The starting design was a 71-residue minibinder that sat against D-aminoacyl-tRNA deacylase with its third strand paired to a strand of the target and its first helix resting on the surface nearby. None of the binders described here was made or assayed, so all structures and effects on binding are computed predictions.

Target sequence: MKAVIQRVSEARVEVDGSTVGAIGRGILVLLGVEKGDTERDAAWLAEKMAGLRIFEDDAGKMNLSVREVEGSILAVSQFTLAGNCAKGRRPSFDTAAPPDEGKRLYDRFVDLIRETGIPTATGIFQADMKVHLVNDGPVTFILDTKSRSSST

Starting binder sequence: GEEVDEILASFFEPVPLNDPKYAGIRVFQSEADGKLYRLASFMVKGFLYYILGEVSVVDLDEVAAEYDRLR

Predicted structure:
Amino acid sequence: MKAVIQRVSEARVEVDGSTVGAIGRGILVLLGVEKGDTERDAAWLAEKMAGLRIFEDDAGKMNLSVREVEGSILAVSQFTLAGNCAKGRRPSFDTAAPPDEGKRLYDRFVDLIRETGIPTATGIFQADMKVHLVNDGPVTFILDTKSRSSST
Amino acid sequence: GEEVDEILASFFEPVPLNDPKYAGIRVFQSEADGKLYRLASFMVKGFLYYILGEVSVVDLDEVAAEYDRLR
């Protein structure tokens, strides 16, 4: 399971010209659910993201989590993150999870973040989403449950 | 910095733009699940902007208009 995490001053998702999810200061998460992912992958990413110290304190050091700055999370399902890494086309099936499993784990990931008490907005799964963001920094991270940040 | 663009852009293939109308705009595309997705990016006053979606929703002329509006 891959997540591209961006520190934003604002972000929104539009569907059919209407905003369906928006945040100010916080984190935009682009989530790629891959074949063979489990709820453990979703839980690890949710916990890691809630605890990431990527917001600046009064001394200008990245020592604060999204919760400590009273920020929000915008979680967006983006299966191109799974497809591109394996040179995935839809026929390959070795990268992106099937739609039902992708939705289930994305929904579980969102639920896990909300259980931490962080305000969380979403897009619409499999809608034709237009995602706008302003990267605050810039600050971007990739988290990959298959690469394990602690070992590599 | 450039590393930020390289991280997200690494999931896409760069698309060369020849028209001066798109100067300062970087475009990347990726095909997945029978759809073509577009990532457009530009920098305005030290802020990095991204617009991501299917090519039918992320129109380059609208991206250029947004870039001109923000400059």
């Amino acid at each position: 399971m891959k997540a591209v995490i961006q520190r934003v001053s604002e972000a929104r998702v539009e569907v059919d010209g209407s905003t369906v999810g928006a945040i100010g200061r916080g984190i935009l998460v682009l989530l790629g659910v891959e074949k063979g992912d489990t709820e453990r992958d979703a839980a690890w990413l949710a916990e890691k993201m809630a605890g990431l110290r990527i917001f600046e304190d009064d001394a200008g050091k990245m020592n604060l989590s999204v919760r400590e700055v009273e920020g929000s999370i915008l979680a967006v399902s983006q299966f191109t993150l799974a497809g591109n890494c394996a040179k995935g086309r839809r026929p390959s099936f070795d990268t992106a999870a099937p739609p039902d499993e992708g939705k289930r784990l994305y929904d579980r990931f969102v639920d896990l973040i909300r259980e931490t008490g962080i305000p969380t907005a979403t897009g619409i799964f499999q809608a034709d989403m237009k995602v706008h963001l302003v990267n605050d920094g810039p600050v971007t991270f990739i988290l990959d449950t298959k690469s394990r940040s602690s070992s590599t | 910095g450039e590393e930020v663009d390289e991280i997200l852009a690494s999931f896409f293939e760069p698309v060369p733009l020849n028209d001066p109308k798109y100067a300062g705009i970087r475009v990347f595309q990726s095909e997945a699940d029978g759809k073509l997705y577009r990532l457009a990016s530009f920098m305005v006053k030290g802020f990095l902007y991204y617009i991501l979606g299917e090519v039918s929703v992320v129109d380059l002329d609208e991206v250029a208009a947004e870039y001109d509006r923000l400059r």

Along the paired strands, binder L48, Y50 and L52 formed backbone hydrogen bonds with target N135, L133 and V131, respectively. From the first helix, binder I7 and F11 lay against a largely nonpolar patch around target I142. Binder A32 and Y37 covered the area around target F79 and T80, while binder K35 and E62 formed salt bridges with target D128 and K130.

F11R, in the binder's first helix, gave a predicted loss. The phenylalanine had nestled among target K2, V4, L81, N84 and I142, and with arginine the binder could not be placed reliably. A charged group probably suited this mostly nonpolar site poorly, especially beside a lysine. The starting design remained the working design.

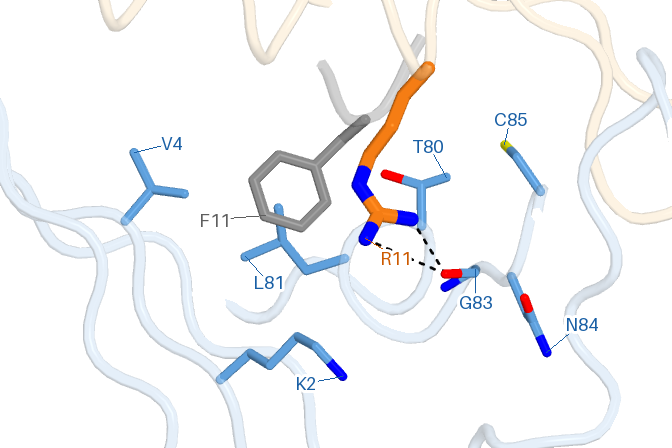
F11R near target K2, V4, L81 and N84, with the old side chain in gray, the new one in orange and target residues in blue. The close-ups each come from a single predicted structure, whose polar contacts are dashed; some don't hold up in repeat predictions, and the text doesn't count them.

D33R, in a binder loop, produced a predicted gain. The aspartate had only grazed target F79, whereas arginine lay against it and hydrogen-bonded to the backbone of target A97. Elsewhere, binder D5 gained a hydrogen bond to target T140, and binder Y50 lost contact with target Q6. Fuller contact with the F79 ring may have helped. The substitution was carried forward.

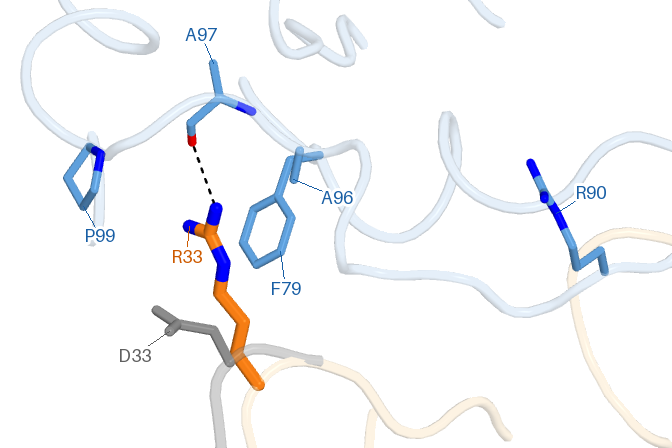
D33R with target F79, R90, A96, A97 and P99.

Y50N, in the third strand, brought a predicted gain and joined the working design. The tyrosine had rested against target L133 and N135. Asparagine kept both the backbone pairing and the contact with L133, and added a hydrogen bond to target Q6. Binder R33 also formed a salt bridge with target D94. A small amide plausibly fitted between the polar Q6 and N135 better than a bulky ring did.

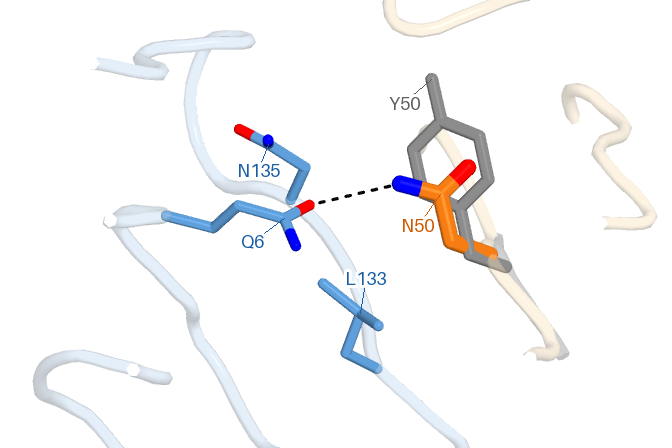
Y50N beside target Q6, L133 and N135.

With I51F, at the next position along that strand, the predicted loss was large. Isoleucine had lain against target K130 and H132, and the variant had no dependable bound arrangement. The ring may have been too bulky for a place that suited a compact, branched side chain. I51 was retained.

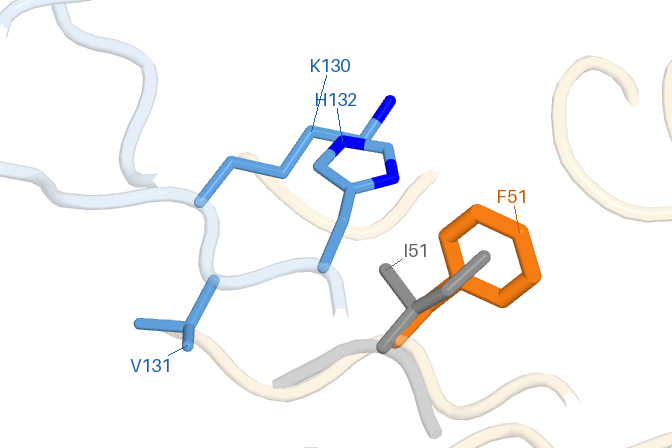
I51F laid onto the earlier design's pose, with target K130, V131 and H132.

E2L, near the binder's N-terminus, left predicted binding essentially unchanged. Neither glutamate nor leucine made lasting contact with the target. The hydrogen bond from binder N50 to target Q6 disappeared without evident cost, which suggested that this particular bond was dispensable. The substitution was not kept.

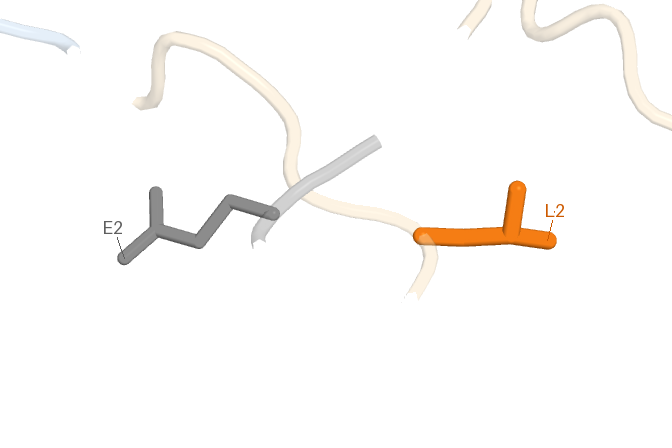
E2L with the old binder laid onto the new pose and no target residue near enough to draw.

A predicted loss followed from N50L. Leucine preserved the backbone pairing and contact with target L133, but its side chain could not hydrogen-bond to target Q6. Contacts also shifted farther away: binder R33 lost its links to target D94 and the A96 backbone, while binder E31 gained a salt bridge with target R90. A nonpolar group in polar surroundings was one likely cause, and N50 stayed.

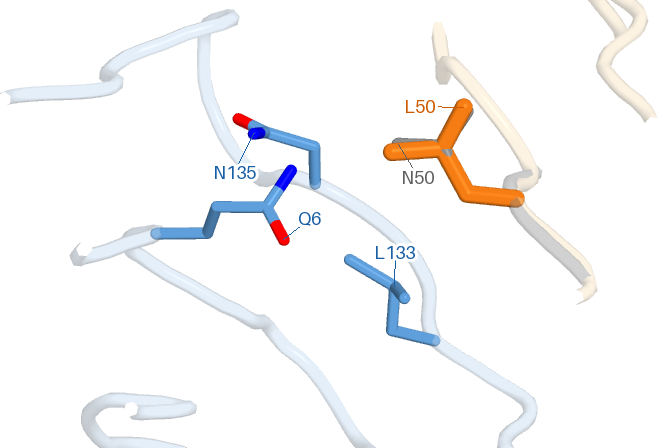
N50L with target Q6, L133 and N135.

E54S, in the third strand, yielded a predicted gain. Glutamate had held a negative charge close to target D128, and serine replaced that pairing with a hydrogen bond. The following loop also engaged D128, through a hydrogen bond from binder S56 and contact from binder V57. Relieving the repulsion probably let this whole stretch settle against the target. The working design took on S54.

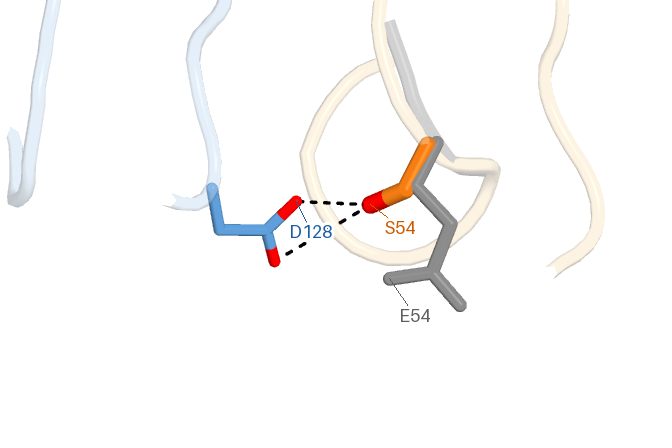
E54S next to target D128.

The N50F variant showed a predicted loss and was set aside. Phenylalanine maintained the backbone pairing and touched target L133 and N135, much as tyrosine had, but gave up the hydrogen bond to target Q6. Tyrosine, leucine and phenylalanine had all fared worse than asparagine, which pointed to a preference for a small polar side chain over added nonpolar surface.

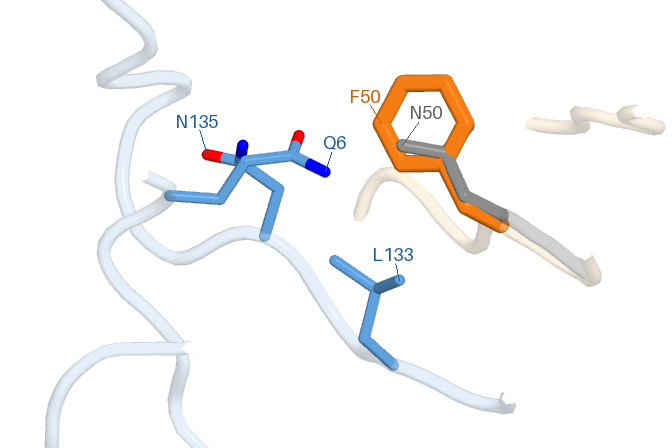
N50F among target Q6, L133 and N135.

S10D, in the first helix, made no appreciable difference to predicted binding. Serine had touched target A86 and hydrogen-bonded to its backbone, while aspartate only brushed target C85. The serine's contacts with this loop therefore seemed to contribute little. The working design kept S10.

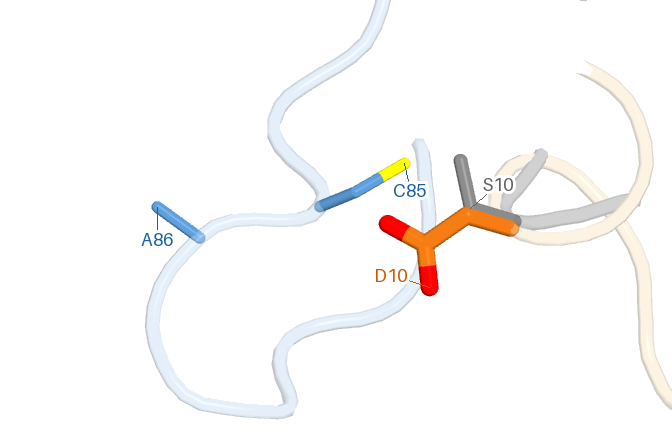
S10D near target C85 and A86.

I51S caused a large predicted loss. The isoleucine had leaned on target K130, and with serine no trustworthy placement of the binder emerged. Since both a larger aromatic residue and a smaller polar one had fared badly, the position appeared to need isoleucine's size and shape. Its tendency to favor strand conformations may also have supported the pairing. I51 was left in place.

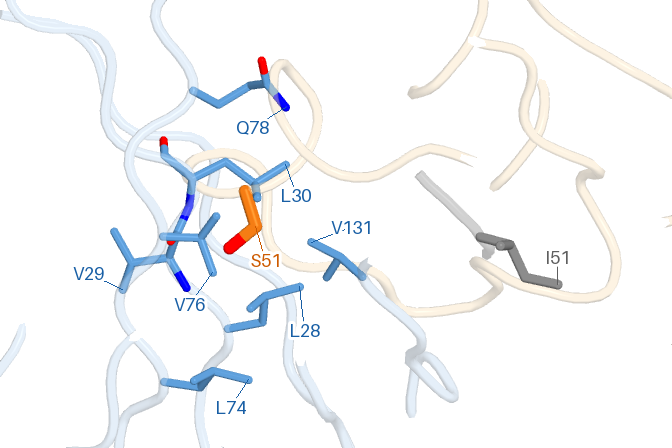
I51S laid onto the earlier design's pose, with target residues including L30, Q78 and V131.

For F47K, in the third strand, the result was a predicted gain. Lysine lay against target V134 as phenylalanine had, so the local contacts did not explain the difference. Elsewhere, binder D5 acquired a hydrogen bond to target Q6, and binder N50 switched its side-chain hydrogen bond from Q6 to target N135. That rearrangement may have helped, as may lysine's ability to offer a hydrocarbon stem while leaving its charge in water. K47 was carried forward.

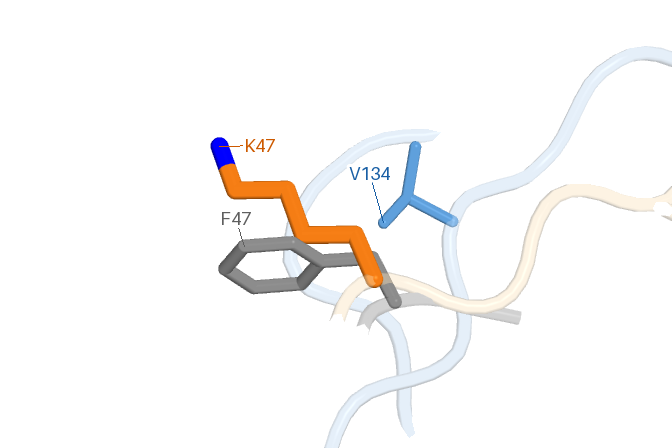
F47K beside target V134.

V57D, in the loop after the third strand, led to a predicted loss. Valine had rested against target D128 and K130, and aspartate gave up those contacts while bringing a like charge close to D128. The hydrogen bond from binder S54 to D128 was lost, as were those from binder D5 to target Q6 and binder N50 to target N135. Charge repulsion was the likely cause, and V57 stayed.

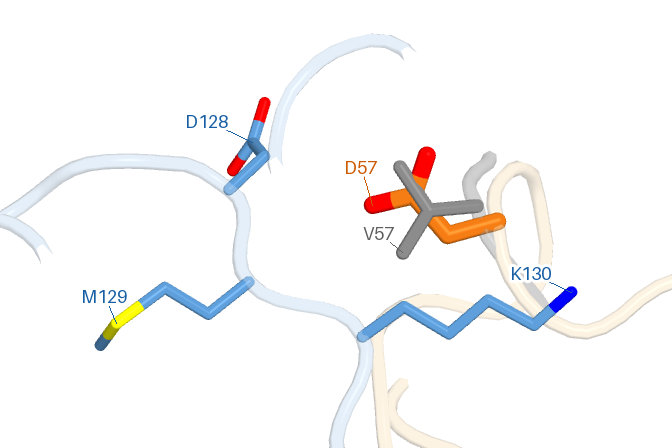
V57D with target D128, M129 and K130.

V57E likewise gave a predicted loss and was not adopted. The longer glutamate still touched target D128, but it put a negative charge there and no longer contacted target K130. The hydrogen bonds from binder D5 to target Q6 and binder N50 to target N135 again disappeared. Together with E54S, these variants suggested that acidic side chains were unwelcome near D128.

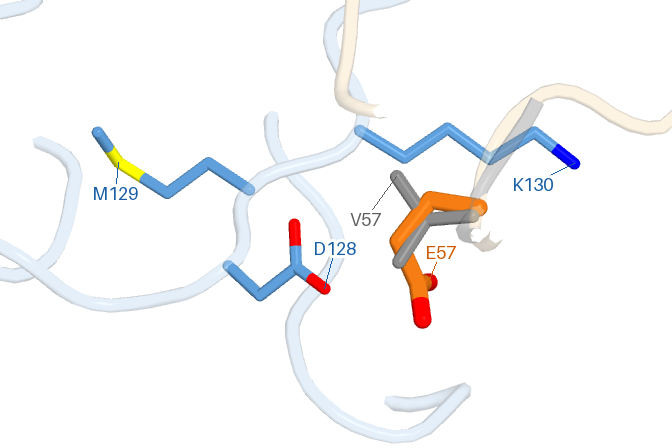
V57E with target D128, M129 and K130.

Predicted binding held about level with I7V, in the first helix. Valine is one carbon smaller than isoleucine but similarly branched, and it made contact with the same target residues, T140 and I142. The extra carbon apparently added little. I7 remained in the working design.

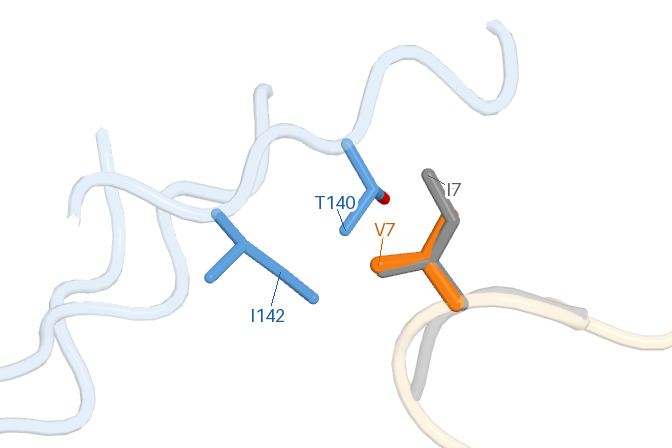
I7V against target T140 and I142.

L8D, in the same helix, resulted in a predicted loss. Leucine had made only glancing contact with target Q6 and L30, and aspartate made none that persisted. However, binder D5 lost its hydrogen bonds to target Q6, N135 and T140, although binder L48 gained a backbone hydrogen bond to N135. Leucine may have helped to position the helix and the loop before it, or the new charge may have repelled D5. L8 was retained.

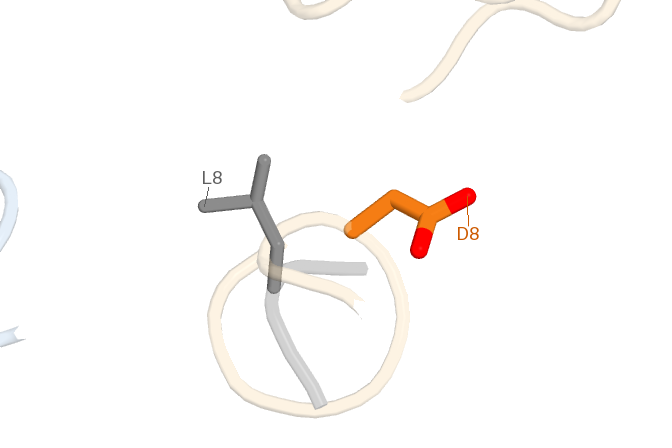
L8D with the old binder laid onto the new pose and no target residue within drawing range.

A large predicted loss came with G53L, in the third strand. Glycine had just skimmed target M129, and the leucine variant could not be seated on the target with any certainty. Because glycine has no side chain, its sparse contact may have reflected a lack of room, or the backbone may have needed its flexibility. The working design kept G53.

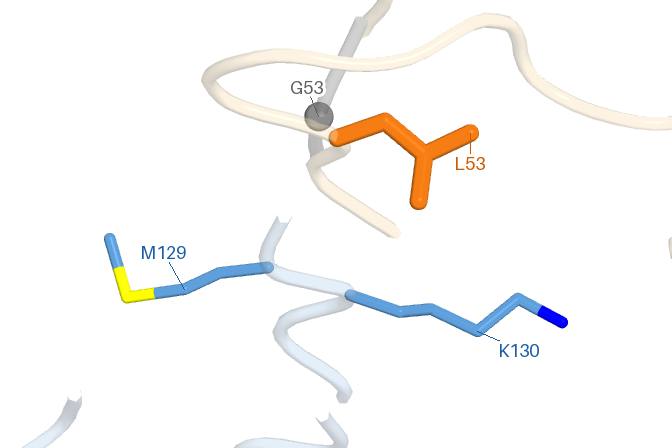
G53L near target M129 and K130.

R33E was roughly neutral for predicted binding and was not kept. Glutamate stayed against target F79 but lost arginine's salt bridge with target D94 and hydrogen bond to the backbone of target A96. The salt bridge between binder K35 and target D128 also went. That a charge reversal was tolerated argued against positive charge as the source of the earlier gain at this position.

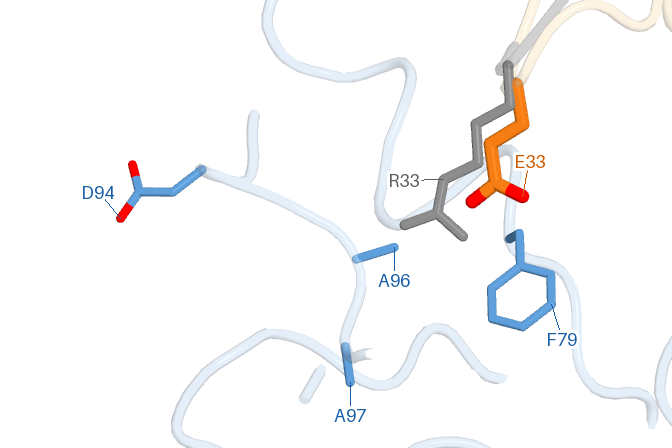
R33E with target F79, D94, A96 and A97.

R33N also produced no clear predicted change, and R33 stayed. Asparagine retained the contact with target F79 without the polar links to target D94 and A96. Arginine, glutamate and asparagine all lay against F79, which the original aspartate had hardly reached. That shared contact was the most consistent explanation, although aspartate had been compared in an earlier working design.

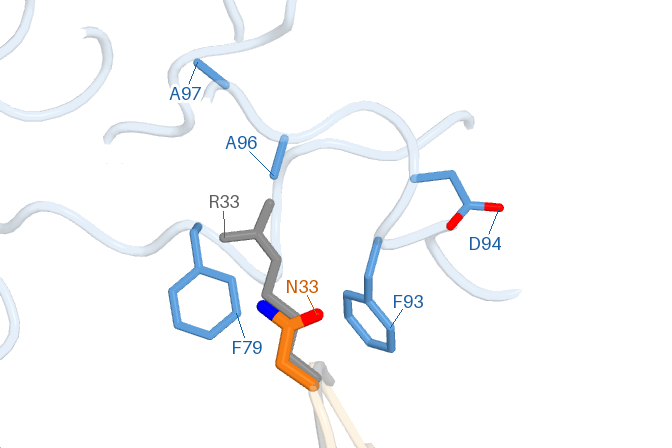
R33N with target F79, F93, D94, A96 and A97.

The best design overall combined D33R, F47K, Y50N and E54S. It showed a large predicted gain over the starting design, and its interface was modelled with confidence.

Final binder sequence: GEEVDEILASFFEPVPLNDPKYAGIRVFQSEARGKLYRLASFMVKGKLYNILGSVSVVDLDEVAAEYDRLR

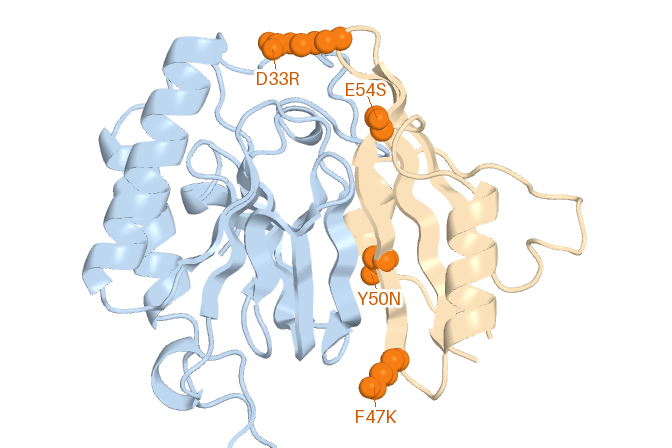
The whole final complex, with the target in pale blue, the binder in pale orange and the side chains that differ from the start as orange spheres.

Against this target, the predictions favored a binder strand that paired through positions 48, 50 and 52 with target N135, L133 and V131. Along that strand they preferred a small polar amide at 50, isoleucine at 51 and glycine at 53, with lysine ahead of phenylalanine at 47. In the first helix they favored an aromatic F11 against the patch formed by target V4, L81 and I142, either isoleucine or valine at 7, and leucine over aspartate at 8, possibly to support the hydrogen bonds of binder D5. Binder position 33 seemed to need contact with target F79 more than any particular charge. Near target D128, the preferred residues were a small hydrogen-bonding serine at 54 and a nonpolar valine at 57.

The changes the predictions disfavored most were a ring or a small polar residue at binder position 51 and a bulky side chain at 53. They also argued for avoiding arginine at 11, large or nonpolar side chains at 50, and acidic residues close to target D128.